# Mutations in a minibinder against a Henriciella DUF1697 protein

The target was a DUF1697 domain-containing protein from Henriciella.

Target sequence: MNQWVVFLRGVNVGGNNKLPMKPLRDAMEAAGFEDVQTYIQSGNIVFRSSHASADAVGKAVTKLIEGAFGFAPRSHVRSADQLSRAIADNPFATKAQNDPKTVHVFFLAEAPGHKADLDAIYDLRAKSERTELIDDVFYLYAPDGIGRSKLVAQIEKWIPVPMTERNLRTVLAVHAMAATEGS

Starting binder sequence: MKIETEEEVKEEYEFVQKRLKYLADLGGLWFEIPFASLIIEQALSDFLKGKISAEEAKEVFQKTLKEFEEKF

This is the structural model for those sequences.
Amino acid sequence: MNQWVVFLRGVNVGGNNKLPMKPLRDAMEAAGFEDVQTYIQSGNIVFRSSHASADAVGKAVTKLIEGAFGFAPRSHVRSADQLSRAIADNPFATKAQNDPKTVHVFFLAEAPGHKADLDAIYDLRAKSERTELIDDVFYLYAPDGIGRSKLVAQIEKWIPVPMTERNLRTVLAVHAMAATEGS
Amino acid sequence: MKIETEEEVKEEYEFVQKRLKYLADLGGLWFEIPFASLIIEQALSDFLKGKISAEEAKEVFQKTLKEFEEKF
């Protein structure tokens, strides 16, 4: 069985949907996923599965959530190894070593290639913001937060692929959970 | 109270509501929106009723947004 990480994008498909983490863990274990853990309330899920690909894992998780909870959020899937590489590739690790929540990691459904307008992204940056696109991961260093970021407000316009975002503190915590279960 | 001040508070409320919804969707916290939205809605209501100042209401909006973004 392989170690997987799923980041759910919070797509609301029908009103006042709720996804409580304990019932989610219970439903996943009942369906044959192993060692299911969640981190905080933002749909960060770590588990073991015999599914052979990220696509298969994503479809299975979305189908299970739809059947048990009545809505189908998008699953952004990484293997434990892919998550380790995303952390290692973070160009802002030194800048944020004392405050990892200042780095925001956007997991893209695919590498955007020429679909990304990085000049538009550059023009939208605040003076304090720094960015880097590496394969299917977009990194944002935002020491002043993202609540008022013009870049974040428009990122899906200029990088038009499905995405979800977590701060680096969350990414590191989820990675530690995956490493513990994977030993 | 001036029309400019009330309009300013309402504009900040709408900005924070839109940003809460977007950040929640982007970061998977969509079920947290009702709680955060209720906090800022109550602050807007309290301001319109004269129970708190414009500065106090805007401070609640800003604090709610900042605390929310730190949950990702």

All structures and outcomes below were computed predictions, not laboratory measurements.

## Round 1: p.Ile33Phe

In the binder's second helix, p.Ile33Phe was predicted to be helpful and became the running best. Isoleucine had made no consistent contact, whereas phenylalanine grazed target Val13. Binder Trp30 gained contacts with target Val11 and Ser42, while binder Asp25 lost its backbone hydrogen bonds. The benefit may have come from this local resettling.

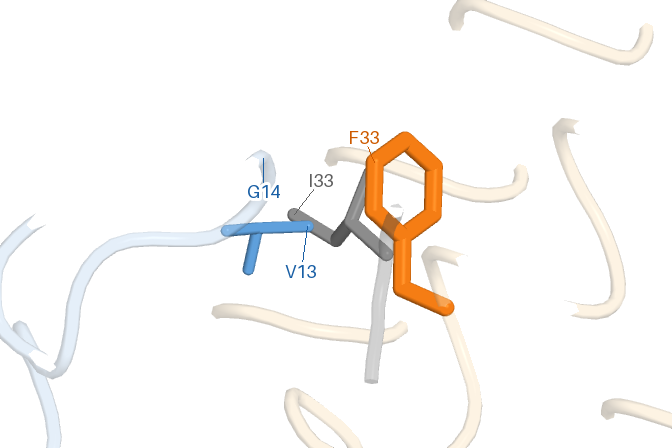
The p.Ile33Phe site with target Val13 and Gly14, showing the old side chain in gray, the new in orange and target residues in blue. These views use one predicted model apiece and draw its polar contacts as dashes; some don't hold up in repeat predictions, and the text doesn't count them.

## Round 2: p.Leu65Lys

The third-helix mutation p.Leu65Lys was predicted to diminish binding sharply and was dropped. Leucine had rested against target Gly147; the lysine variant could not be placed reliably. A positive charge near target Arg148 may have been unfavorable.

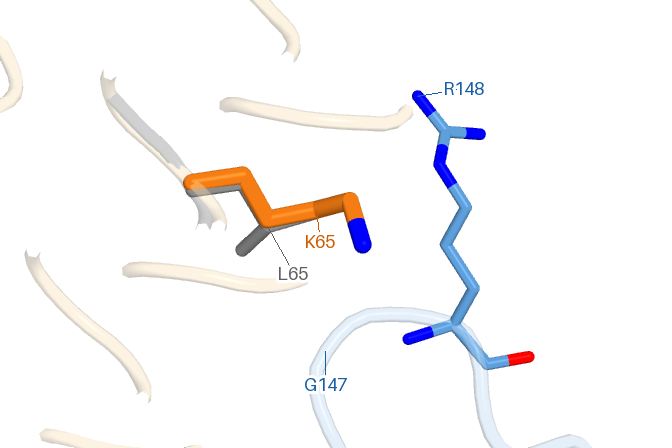
The p.Leu65Lys variant laid onto the earlier pose, with target Gly147 and Arg148.

## Round 3: p.Leu26His

With p.Leu26His, in the first helix, the design was expected to be a much weaker binder and was discarded. Leucine had lain against target Thr164 and Glu165, hydrogen-bonding to both through its backbone. Histidine left the binding arrangement uncertain, perhaps because a polar ring fitted poorly along this strand.

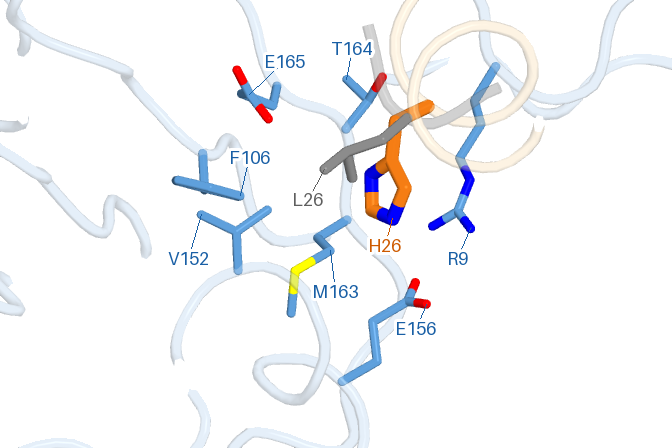
The p.Leu26His site with target residues including Met163, Thr164 and Glu165.

## Round 4: p.Leu65Thr

The mutation p.Leu65Thr was predicted to be harmless but left the running best in place. Threonine touched target Gly147 as leucine had, suggesting that a smaller, uncharged residue sufficed where lysine had not.

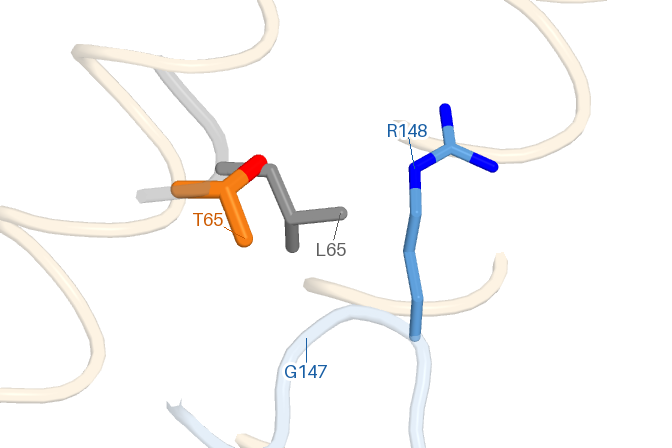
The p.Leu65Thr site with target Gly147 and Arg148.

## Round 5: p.Leu26Gln

The predicted effect of p.Leu26Gln was strongly negative, and it was rejected. Glutamine retained both backbone hydrogen bonds and the contact with target Glu165, but no longer nestled against Thr164. These modest changes hardly explained the loss, although the histidine result also pointed to a preference for a nonpolar side chain.

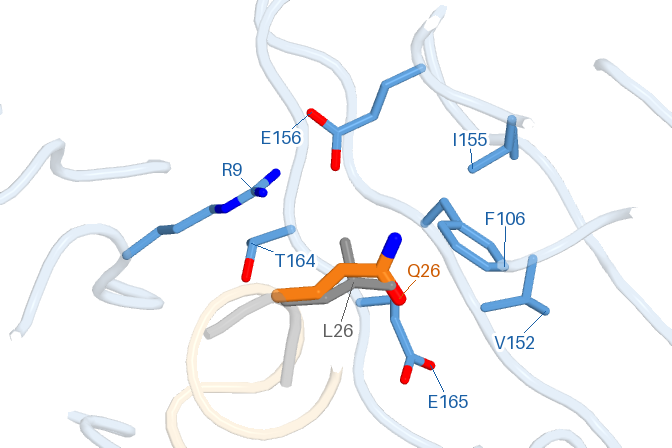
The p.Leu26Gln site with target residues including Val152, Ile155, Thr164 and Glu165.

## Round 6: p.Phe33Tyr

The predicted effect of p.Phe33Tyr was neutral, so phenylalanine stayed. Tyrosine leaned on target Gly14 instead of brushing Val13, and its hydroxyl gained no hydrogen bond to the target. Either aromatic ring appeared to suit this loop.

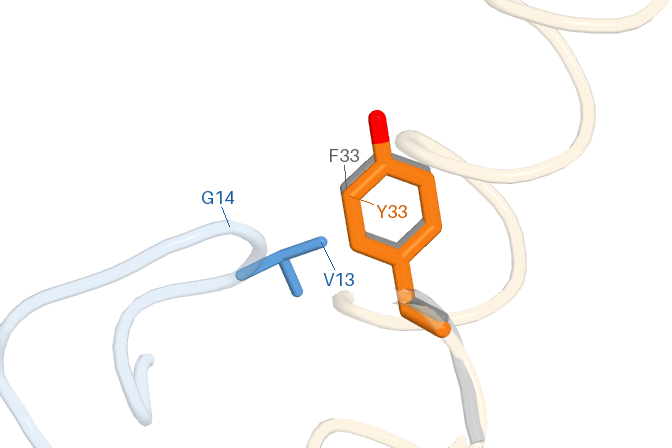
The p.Phe33Tyr site with target Val13 and Gly14.

## Round 7: p.Phe72Leu

At the binder's C-terminus, p.Phe72Leu was predicted to boost binding and was carried forward. Leucine gave up phenylalanine's packing against target Ile146 and Asn167, but kept the Glu165 contact and the backbone hydrogen bond to Thr170. The backbones of binder Leu72 and Glu70 both gained hydrogen bonds to target Asn167, suggesting that the smaller side chain let the tail settle better.

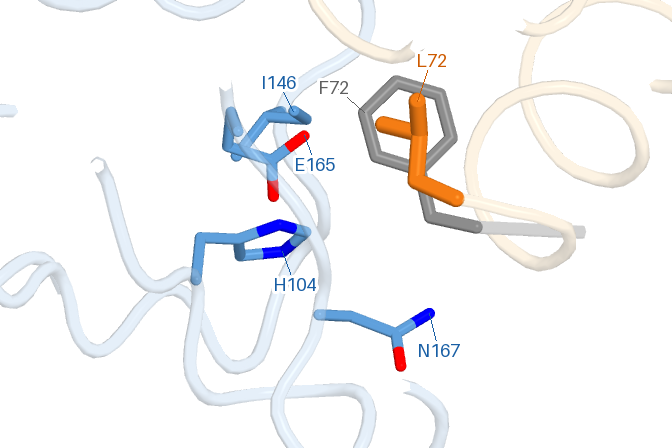
The p.Phe72Leu site with target His104, Ile146, Glu165 and Asn167.

## Round 8: p.Glu32Leu

In the second helix, p.Glu32Leu was predicted to leave binding about unchanged and was not kept. Glutamate had only skimmed target Gln41, and leucine found no lasting partner, so the position seemed peripheral.

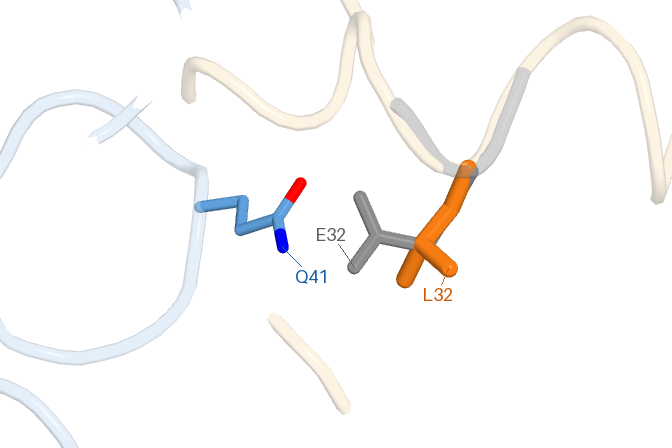
The p.Glu32Leu site with target Gln41.

## Round 9: p.Gly27Val

At the end of the first helix, p.Gly27Val was predicted to be very harmful and was discarded. Valine kept glycine's backbone hydrogen bond to target Arg166 and added packing against Glu165 and Arg166. However, binder Tyr22 and Leu26 lost packing against target Glu156 and Met163, respectively, and binder Glu70 lost its bond to target Asn167. The branched side chain probably nudged neighboring segments out of place.

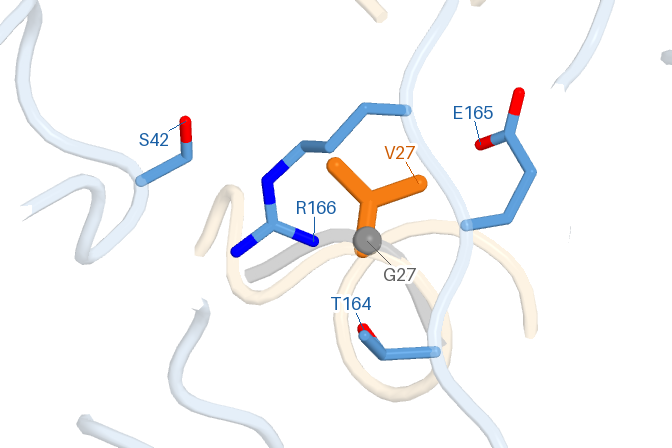
The p.Gly27Val site with target Ser42, Thr164, Glu165 and Arg166.

## Round 10: p.Asp25Ser

The first-helix variant p.Asp25Ser was expected to be a stronger binder and became the running best. Aspartate's salt bridge with target Arg9 gave way to hydrogen bonds with Arg9 and the Gly10 backbone, from both serine's hydroxyl and its main chain. Binder Ala24 reached target Val13 and binder Trp30 reached target Leu8 and Gly10, although binder Leu26 lost packing against target Met163 and Glu165. A close fit to this loop apparently outweighed charge pairing.

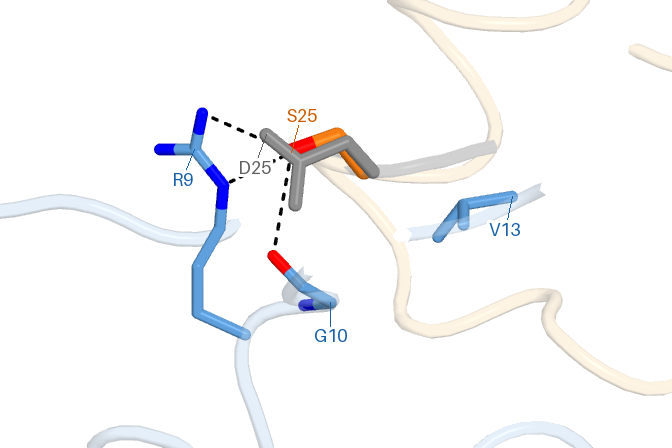
The p.Asp25Ser site with target Arg9, Gly10 and Val13.

## Round 11: p.Glu12Asp

Also in the first helix, p.Glu12Asp was predicted to be harmless, without displacing the running best. The shorter acid preserved the salt bridge with target Arg148, so either length appeared adequate.

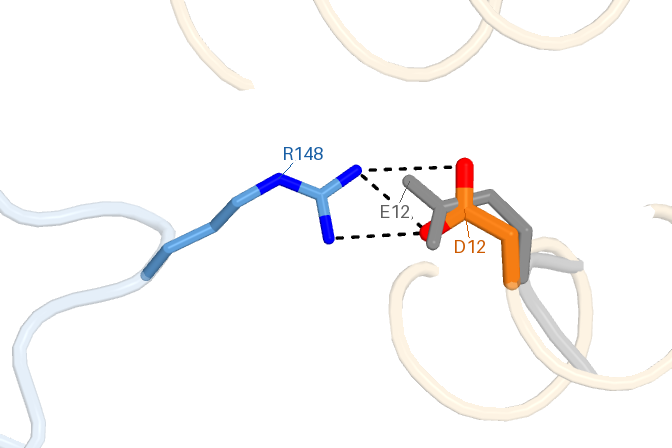
The p.Glu12Asp site with target Arg148.

## Round 12: p.Glu69Ile

For p.Glu69Ile, in the third helix, the predicted effect was negligible, and glutamate was retained. Glutamate had touched target Gly145 and Ile146 and hydrogen-bonded to the backbone of Ile146 and Gly147. Isoleucine kept only the Ile146 contact; nonpolar packing may have offset the missing bonds.

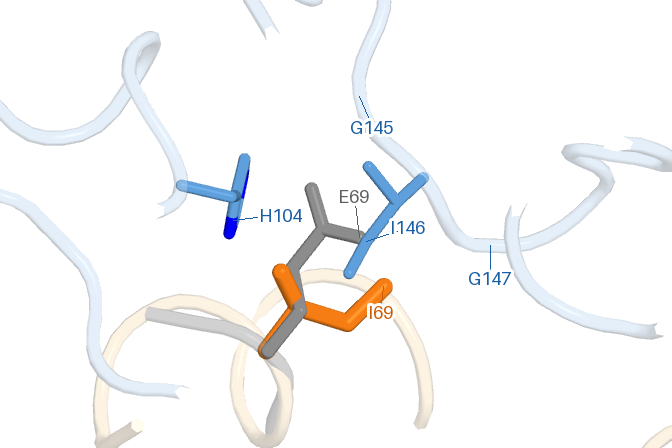
The p.Glu69Ile site with target His104, Gly145, Ile146 and Gly147.

## Round 13: p.Phe31Gln

The loop variant p.Phe31Gln was expected to bind about as well as the running best and was set aside. Phenylalanine had rested on target Gln41, whereas glutamine lay against Lys18 and Leu19 and hydrogen-bonded to the Leu19 backbone. The exchange brought no evident net gain.

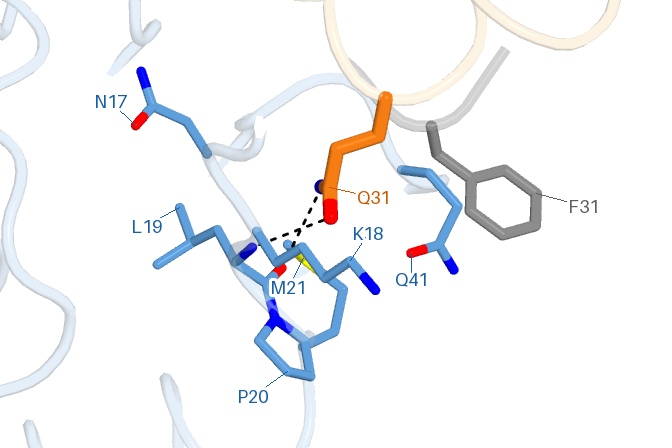
The p.Phe31Gln site with target residues including Lys18, Leu19 and Gln41.

## Round 14: p.Phe31Leu

The mutation p.Phe31Leu was predicted to be neutral and was not adopted. Leucine kept the contact with target Gln41 and added Lys18 and Leu19. This position thus seemed to accept aromatic, aliphatic and polar residues alike.

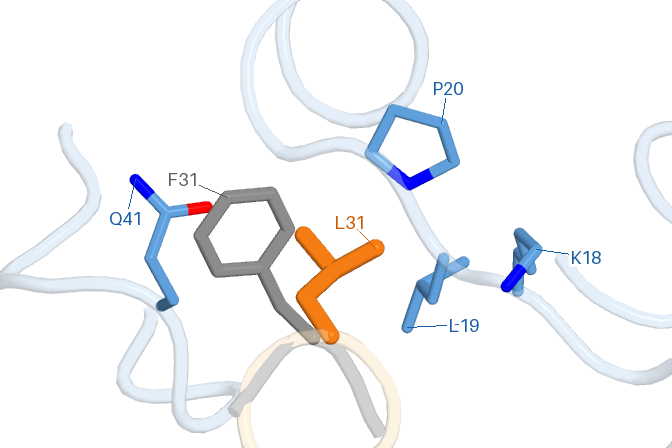
The p.Phe31Leu site with target Lys18, Leu19, Pro20 and Gln41.

## Round 15: p.Lys71Arg

At the end of the third helix, p.Lys71Arg had no appreciable predicted effect, and lysine remained. Both basic residues made only glancing contact with target Ile40 and Ser42, leaving little to distinguish them.

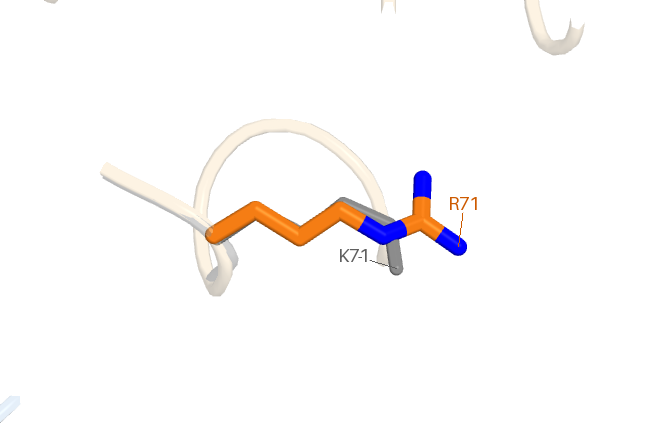
The p.Lys71Arg site, with no target residue close enough to be drawn.

## Round 16: p.Gly28Leu

In the loop after the first helix, p.Gly28Leu was predicted to be harmful and was rejected. Glycine had sat lightly among target Leu8, Gly10, Gln41, Ser42, Gly43 and Arg166. Leucine pressed against Leu8 and Leu19 and formed a backbone hydrogen bond with Ser42. However, binder Ser25 lost its side-chain bonds to target Arg9 and Gly10, and binder Gly27 lost its bond to target Arg166. The added bulk probably distorted the turn.

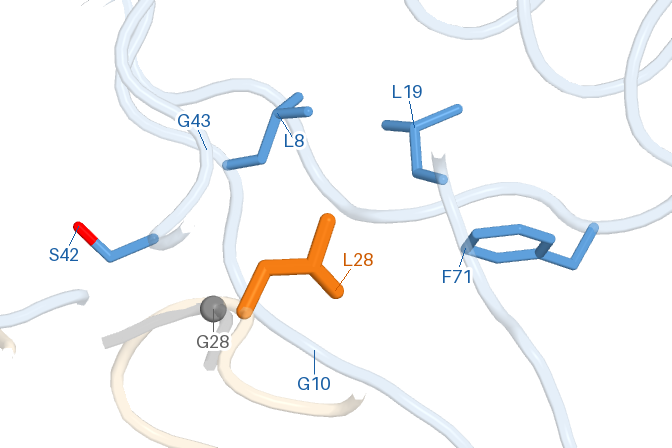
The p.Gly28Leu site with target Leu8, Gly10, Leu19, Ser42, Gly43 and Phe71.

## The final design and the target's preferences

The best design combined p.Ile33Phe, p.Phe72Leu and p.Asp25Ser. It had a confidently modelled interface and was expected to be a much stronger binder than the starting design.

Final binder sequence: MKIETEEEVKEEYEFVQKRLKYLASLGGLWFEFPFASLIIEQALSDFLKGKISAEEAKEVFQKTLKEFEEKL

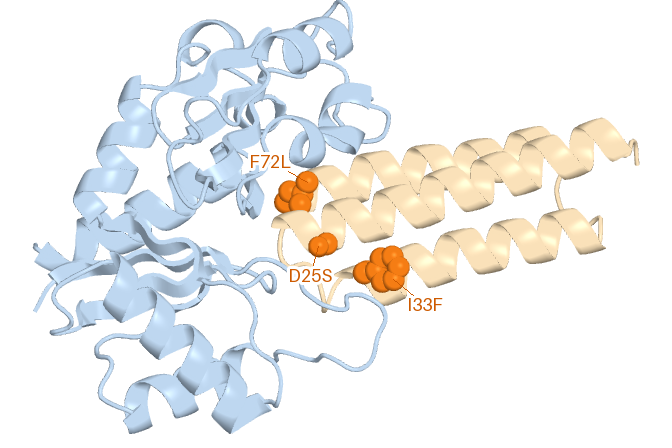
The final complex, with the target in pale blue, the binder in pale orange and side chains differing from the start as orange spheres.

The predictions favored a compact turn at binder positions 25 to 28: serine to hydrogen-bond with target Arg9 and Gly10, leucine with its backbone bonded to target Thr164 and Glu165, and then two glycines. They also favored an aromatic ring at 33 beside target Val13 and Gly14, and leucine over phenylalanine at 72 near target Asn167.

Binder Trp30 occupied a largely nonpolar site including target Leu8, Leu19 and Phe71, while binder Phe15, Arg19 and Tyr22 engaged target Arg148 and the Val152 and Glu156 patch; these binder residues were never varied. Either acid at 12 paired with target Arg148, and positions 31, 32, 69 and 71 tolerated the replacements tried. The predictions argued against polar replacements at 26, lysine at 65, and added bulk at 27 or 28, even where it created new contacts.